User: A lone arginine sits among the loops of my target site, on a bacterial fluoroacetyl-CoA-specific thioesterase-like domain-containing protein. The binder is an antibody Fv.

Target: MKPEFKEGLSAEVEKETTEADSAPHLARPVFSTPAMVALMERTSIALLKPYMEEGENSVGAKICVSHIAGTIIGQKVRCKSTVEAIAGRRVTFAVVAYNEKEKIGEGTHERVVIQAKRFAAQ

Starting design: VH: QVQLVQSGAEVKKPGASVKVSCKASGYTFTRSFINWMRQAPGQGLEWMGWINAKNGTTKYADKFQGRVTFTLDTSISTAYMELSRLRSDDTAVYYCARFDVVTTYGFDYWGQGTLVTVSS VL: DVVMTQSPLSLPVTLGQPASISCRSSQSVPIIFGLYGLHWYLQKPGQSPQLLIYKDSNRFSGVPDRFSGSGSGTDFTLKISRVEAEDVGVYYCMQLLHAPVTFGQGTKLEIK

Predicted complex (target, then binder):
């Protein structure tokens, strides 16, 4: 990781929700918990990207979040990820997601920074 | 002031098609699903499906799959329902209703209804 | 399909007296993440349906406080504490969690 990488850095990703983000069996399409988790992970990856050195990548190690409010498809959602802790190659993020009305989820995500060539045979 | 205004009554022969319009005003049209219901004379309400006013995706009740098509003209905040191969038991009042994706109150505003009469 | 069963189907009421309408669903219709639940509509003679109660017990804007919704899961009740002449019409419960969206058969309220 580049020397500028430190605790307190953040990134934000916004997306418009579509039917691909919802469970197919509901009468009203709802932004699913897996889709919210995917947004939180994508936001954390986007946070790391400017600070990655050549050959570096990251893998998800843990996600622990609450989905606290529902979102009908057609709204925008956004996630903010903040570097909460760095322990060697392990990075912990605080993640928070919102719809157009309110906070919809929050928690923590952990990623491990790796050299991509170690995983090239997989 | 939220308002849904539907096109006028129609008389059709069996086998024909009908297209009903639903023009919305007083809110952000693309923030809603437009739902279609019908009500046969003296009967209850039956859901036909919805269209997402943002992207035009649809869901049809199985009973109507293959006979009904929902479309939009977002430039004039209007949804359309077309029902083909009409039968006498399609005689009903057809309603549009909005579902606002932010407030989530259900079908909170309805059009005035469009009577479609199918007779030989 | 989730079947919504209303009782009674016909409800003659003396003006000023309470009224109660039952709605039972064949499957659970919970509130999930502040969404869904059971909804109640009134269709007055010659009019389109109007929303009375959303998400089990919440009165929609402009609905008088003599209307109340209660229940959860599969058993729901709409109550009118004192029936007025303007309350005449057909009452429908509706669920929108399970596809397809389904309504009860309707309860016709009339003044005797």
């Amino acid at each position: 990781m580049k020397p500028e990488f430190k605790e307190g850095l953040s990134a934000e990703v916004e997306k418009e929700t579509t039917e691909a983000d919802s469970a197919p069996h509901l009468a009203r399409p709802v932004f699913s918990t897996p889709a919210m988790v995917a947004l939180m992970e994508r936001t954390s990856i986007a946070l790391l990207k400017p600070y990655m050195e050549e050959g570096e990548n990251s893998v998800g190690a843990k996600i622990c979040v609450s989905h606290i409010a529902g979102t009908i498809i057609g709204q925008k959602v956004r996630c903010k990820s903040t570097v909460e802790a760095i322990a060697g190659r392990r990075v912990t993020f605080a993640v928070v997601a919102y719809n157009e009305k309110e906070k919809i989820g929050e928690g923590t995500h952990e990623r491990v920074v790796i050299q991509a060539k170690r995983f090239a045979a997989q | 002031q939220v308002q849904l205004v539907q096109s006028g009554a129609e008389v059709k022969k069996p086998g024909a098609s009908v297209k009903v319009s639903c023009k919305a005003s007083g809110y952000t049209f693309t923030r809603s699903f437009i739902n279609w219901m019908r009500q046969a004379p003296g009967q209850g309400l039956e859901w036909m499906g919805w269209i997402n006013a943002k992207n035009g995706t649809t869901k049809y009740a199985d009973k109507f799959q293959g006979r009904v098509t929902f479309t939009l003209d977002t430039s004039i905040s209007t949804a359309y329902m077309e029902l083909s191969r009409l039968r006498s038991d399609d005689t009903a009042v057809y309603y549009c209703a909005r579902f606002d994706v932010v407030t989530t109150y259900g079908f909170d505003y309805w059009g005035q209804g469009t009577l479609v009469t199918v007779s030989s | 399909d989730v079947v919504m069963t209303q009782s009674p189907l016909s409800l003659p009421v003396t003006l000023g007296q309470p009224a109660s309408i039952s709605c039972r669903s064949s499957q659970s219709v919970p509130i999930i993440f502040g969404l869904y639940g059971l909804h109640w509509y009134l269709q007055k003679p010659g009019q389109s349906p109007q929303l009375l109660i959303y998400k089990d017990s919440n009165r929609f804007s402009g609905v008088p406080d003599r209307f109340s919704g209660s229940g959860s899961g599969t058993d729901f009740t709409l109550k009118i504490s004192r029936v007025e002449a303007e309350d005449v019409g057909v009452y429908y419960c509706m669920q929108l969690l399970h596809a397809p969206v389904t309504f009860g058969q309707g309860t016709k309220l009339e003044i005797k």

Expert: That is target R28, numbering sequentially along each chain, antibody included. Every structure and outcome here is a computed view of the interface, with no laboratory measurement behind it.

User: Light-chain F33 rests against target H67, A69 and G70, with a backbone hydrogen bond to G70; light-chain L96 grazes A27 and R28. Categorise F33S+L96N: affinity-enhancing, affinity-reducing or affinity-neutral.

Expert: Predicted to be affinity-reducing. No reliable binding pose emerges. Lost hydrophobic packing may matter, but neither swap can be blamed separately.

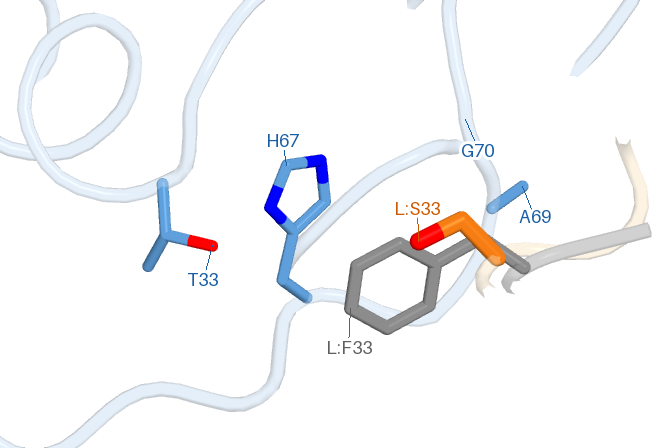
Light-chain F33S near target H67, A69 and G70, with the old side chain gray, the new one orange and target residues blue. Only one of the repeated predictions is pictured each time, with dashes for its possible hydrogen bonds; the discussion ignores those that don't recur across predictions.

User: Heavy-chain W50 hydrogen-bonds to target A27's backbone and covers R28 and P29; light-chain L35 contacts V30, G70 and I72. Tell me plainly whether W50D+L35H helps or harms.

Expert: It harms predicted binding, leaving the pose uncertain. Making two hydrophobic contacts polar probably costs packing.

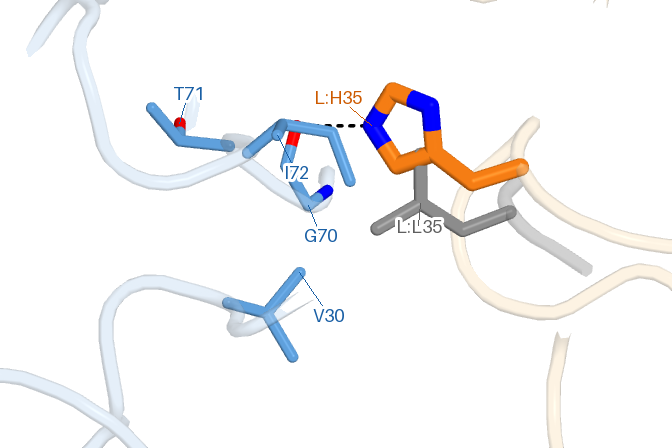
Light-chain L35H near target V30, G70 and I72.

User: Heavy-chain Y105 has no consistent target contact. Y105E: keep or toss?

Expert: Either; modelled binding is about the same. Glutamate makes no consistent contact either, which likely explains it. Y105 stays.

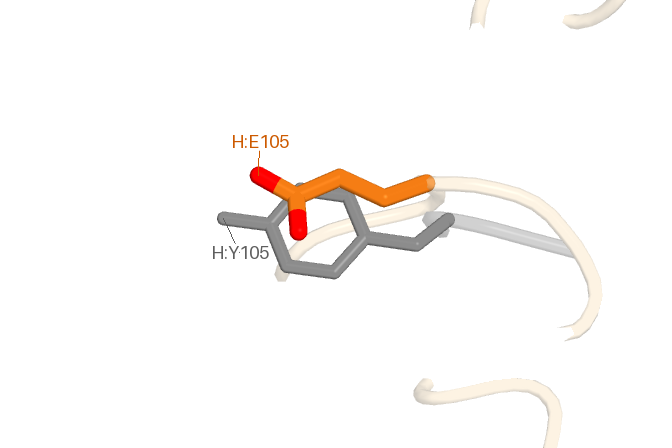
Heavy-chain Y105E, with no target residue close enough to draw.

User: Light-chain F33 lies against target H67, A69 and G70. Does F33L improve complementarity?

Expert: Yes, predicted binding improves, making this the best design so far. Leucine retains those contacts and the G70 backbone bond and adds I68, though light-chain Y36 loses its bond to R28's backbone. A smaller, still hydrophobic side chain may fit more snugly.

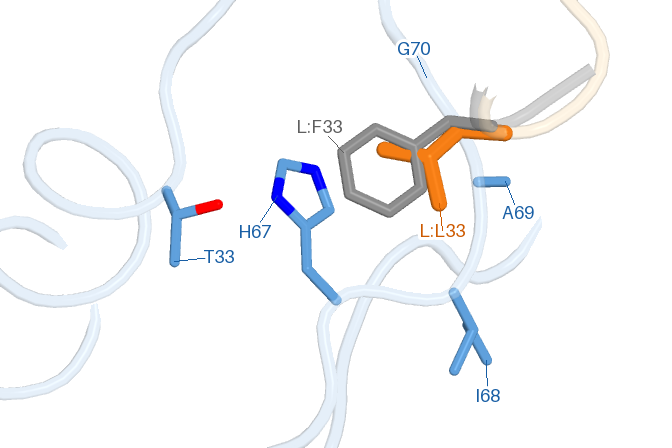
Light-chain F33L beside target H67, I68, A69 and G70.

User: Heavy-chain N52 hydrogen-bonds to target E19, and heavy-chain K59 brushes L26 and A27. Rate N52Y+K59F.

Expert: Harmful, the prediction suggests. Y52 leans on target G74, F59 has no stable contact, heavy-chain T57 loses E19, and heavy-chain W50 stops packing against R28. Losing two hydrogen bonds to E19 is a plausible cause.

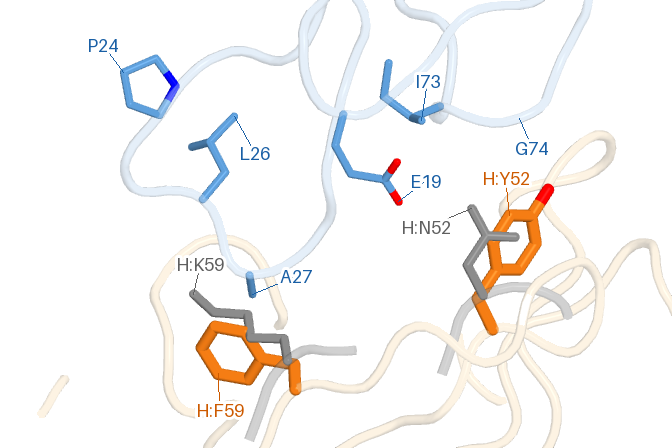
Heavy-chain N52Y+K59F with target E19, L26, A27 and G74.

User: Heavy-chain F33 sits against target P29, and heavy-chain N55 hydrogen-bonds to E19. Does F33Y+N55L reduce affinity?

Expert: No, computed affinity increases, and both swaps carry forward. Y33 keeps P29, adds I72 and hydrogen-bonds to I73's backbone, while L55 only skims target T17, T18, I73 and G74. The tyrosine hydroxyl may outweigh the lost E19 bond, but this variant cannot separate the swaps.

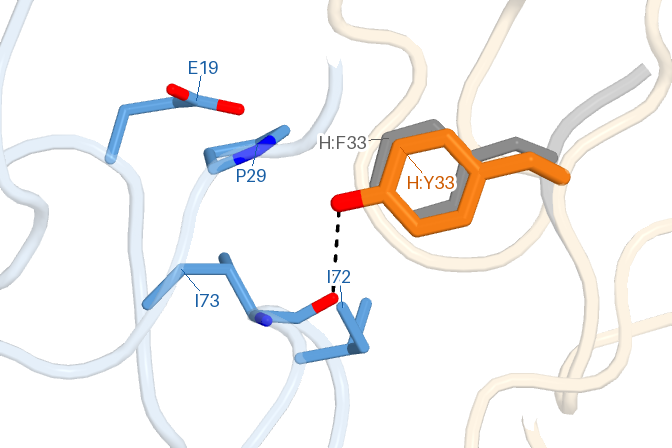
Heavy-chain F33Y among target E19, P29, I72 and I73.

User: Heavy-chain Y33 now engages target P29, I72 and I73; light-chain L97 shares a backbone hydrogen bond with A27. Is Y33V+L97Y affinity-enhancing, affinity-reducing or affinity-neutral?

Expert: Affinity-reducing, as modelled. V33 loses steady contact and Y97 merely grazes target L26 and A27, although heavy-chain K54 gains packing against G74. Valine is probably too short, but either swap could be responsible.

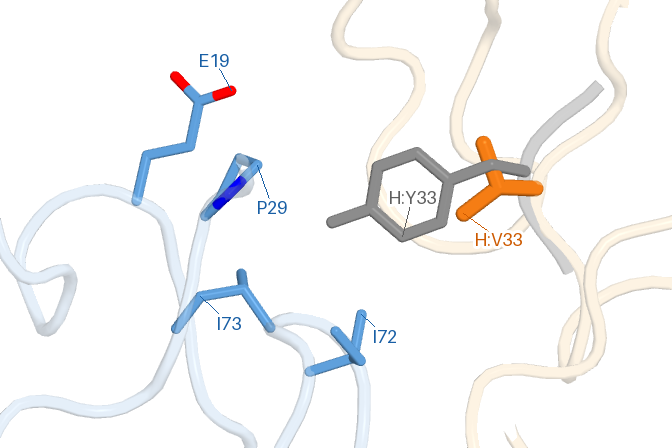
Heavy-chain Y33V near target P29, I72 and I73.

User: In the best design so far, heavy-chain N52 only brushes target I73 and G74. Plainly, does N52R help or harm?

Expert: It is expected to harm binding. Arginine makes only glancing contacts, with no salt bridge to target E19, and heavy-chain K54 loses a hydrogen bond to G74's backbone. As with tyrosine, bulk may be the problem.

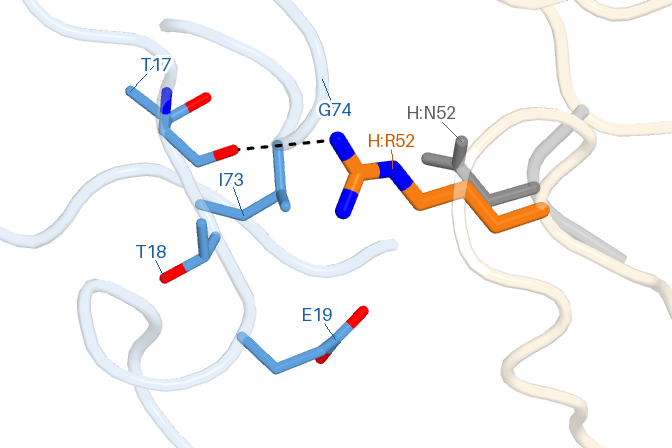
Heavy-chain N52R near target E19, I73 and G74.

User: Heavy-chain F107 just reaches target R28. F107D: keep or toss?

Expert: Toss; predicted binding worsens. D107 makes no stable contact. Heavy-chain F99 and V101 lose target I72, and heavy-chain Y33 trades its I73 bond for one to E19. Despite some new packing elsewhere, this suggests that phenylalanine supports the shape of CDR-H3.

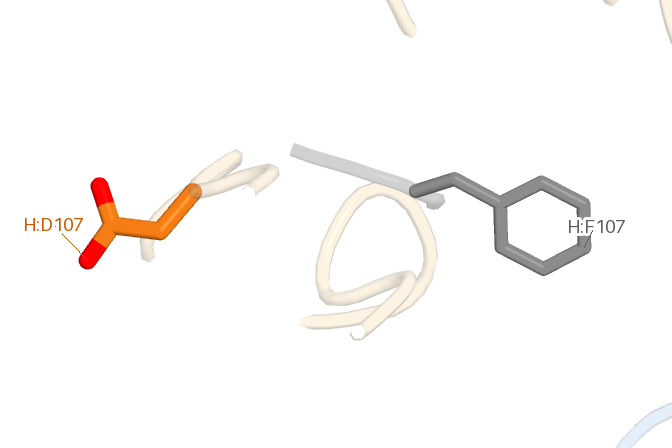
Heavy-chain F107D, with the old binder laid onto the new pose and no target residue close enough to draw.

User: Heavy-chain K59 lightly touches target L26 and A27. Does K59S improve complementarity?

Expert: No, computed binding is essentially unchanged, so K59 stays. Serine drops those contacts, which presumably contribute little.

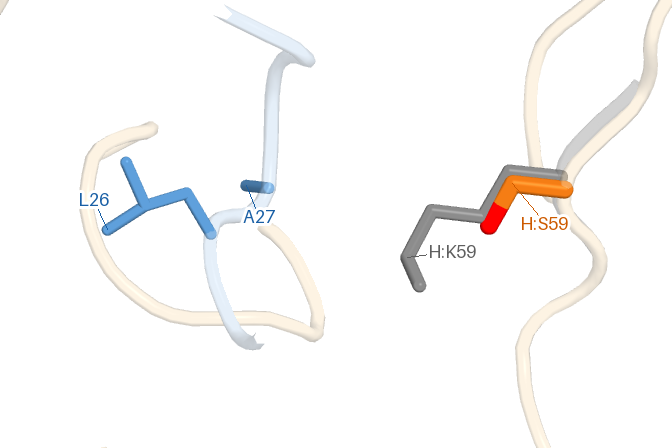
Heavy-chain K59S near target L26 and A27.

User: Light-chain L96 grazes target A27 and R28. Rate L96E.

Expert: Most likely beneficial, by prediction, and it becomes the best design so far. E96 forms a salt bridge with R28, while heavy-chain Y33 and K59 gain packing against R28 and A27, respectively. A well-placed negative charge appears to suit the arginine.

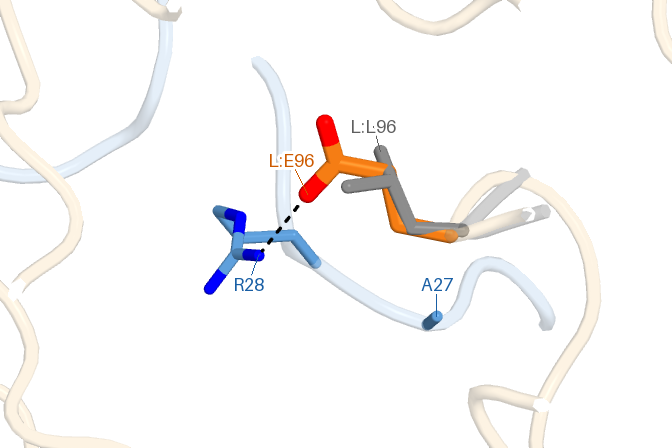
Light-chain L96E beside target A27 and R28.

User: In this design, light-chain Y36 again hydrogen-bonds to target R28's backbone. Does Y36M reduce affinity?

Expert: No, modelled affinity rises, and the swap is kept. Methionine only skims target R28, V30 and I72, and heavy-chain K54 loses its G74 bond, so the contacts do not explain the gain.

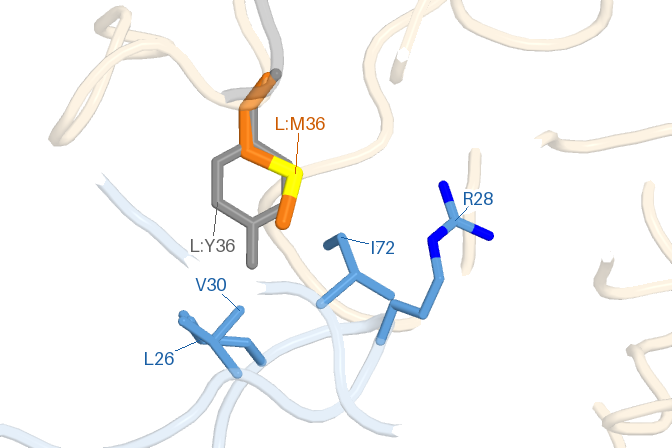
Light-chain Y36M among target L26, R28, V30 and I72.

User: Light-chain L97 rests against target L26 and bonds backbone to backbone with A27. Categorise L97S: enhancing, reducing or neutral for affinity.

Expert: Reducing, in the prediction. Serine scarcely reaches A27, and heavy-chain W50 and K59 and light-chain A99 lose their hold on it, despite new contacts elsewhere. Leucine's packing may keep the two backbones aligned.

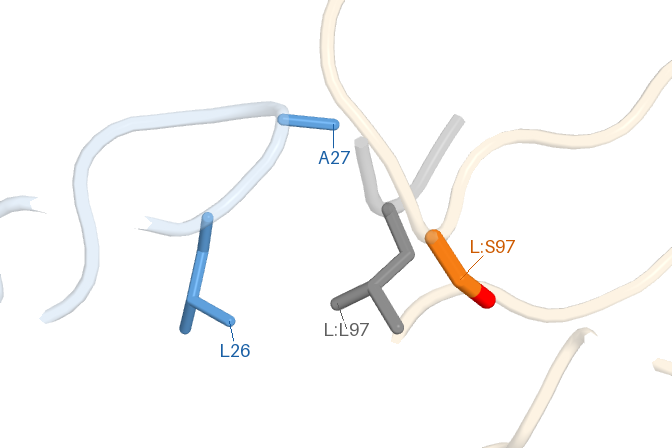
Light-chain L97S beside target L26 and A27.

User: Light-chain E96 forms a salt bridge with target R28. Tell me plainly whether E96D helps or harms.

Expert: It harms computed binding. Aspartate keeps the bridge and packs against R28, and light-chain L35 and M36 gain contacts. However, heavy-chain K59 and light-chain A99 lose target A27, and light-chain L33 loses H67. The shorter acid may shift the binder as it reaches the arginine.

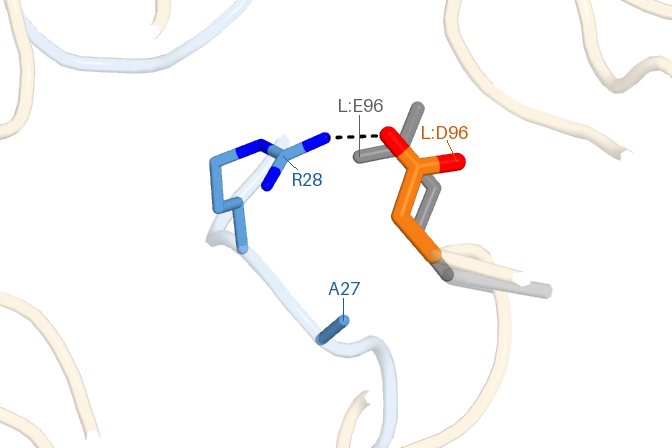
Light-chain E96D beside target A27 and R28.

User: Which variant is best overall, and what does this target want?

Expert: The one carrying heavy-chain F33Y+N55L and light-chain F33L+Y36M+L96E. It is predicted to bind far better than the start, with a confidently modelled interface.

Final design: VH: QVQLVQSGAEVKKPGASVKVSCKASGYTFTRSYINWMRQAPGQGLEWMGWINAKLGTTKYADKFQGRVTFTLDTSISTAYMELSRLRSDDTAVYYCARFDVVTTYGFDYWGQGTLVTVSS VL: DVVMTQSPLSLPVTLGQPASISCRSSQSVPIILGLMGLHWYLQKPGQSPQLLIYKDSNRFSGVPDRFSGSGSGTDFTLKISRVEAEDVGVYYCMQELHAPVTFGQGTKLEIK

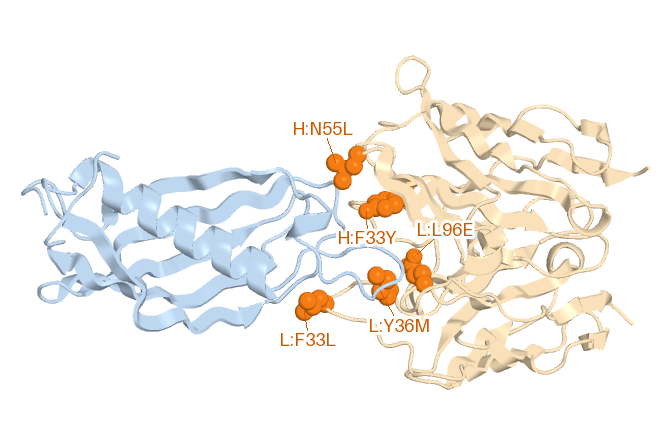
The whole final complex, with the target pale blue, the binder pale orange and side chains that differ from the start as orange spheres.

The predictions favor meeting target R28 with glutamate at light-chain 96 and with aromatic rings at heavy-chain 33 and 99. Tyrosine at that position 33 can also bond to target I73's backbone. Heavy-chain W50 and light-chain L97 hold the backbone of target A27 while packing beside it.

Along target H67 to I72, they favor hydrophobic side chains: leucines at light-chain 33 and 35, with heavy-chain V101 against I72. Methionine is preferred at light-chain 36, for unclear reasons. Small polar residues, heavy-chain N52 and T57, bond to target I73 and E19, respectively, and heavy-chain K54 pairs with target E16.

The predictions disfavor bulk at heavy-chain 52, aspartate at heavy-chain 107, serine at light-chain 97 and a shorter acid at light-chain 96. On the evidence of paired swaps only, they also argue against removing the rings at heavy-chain 33 and 50 or making light-chain 33 and 35 polar.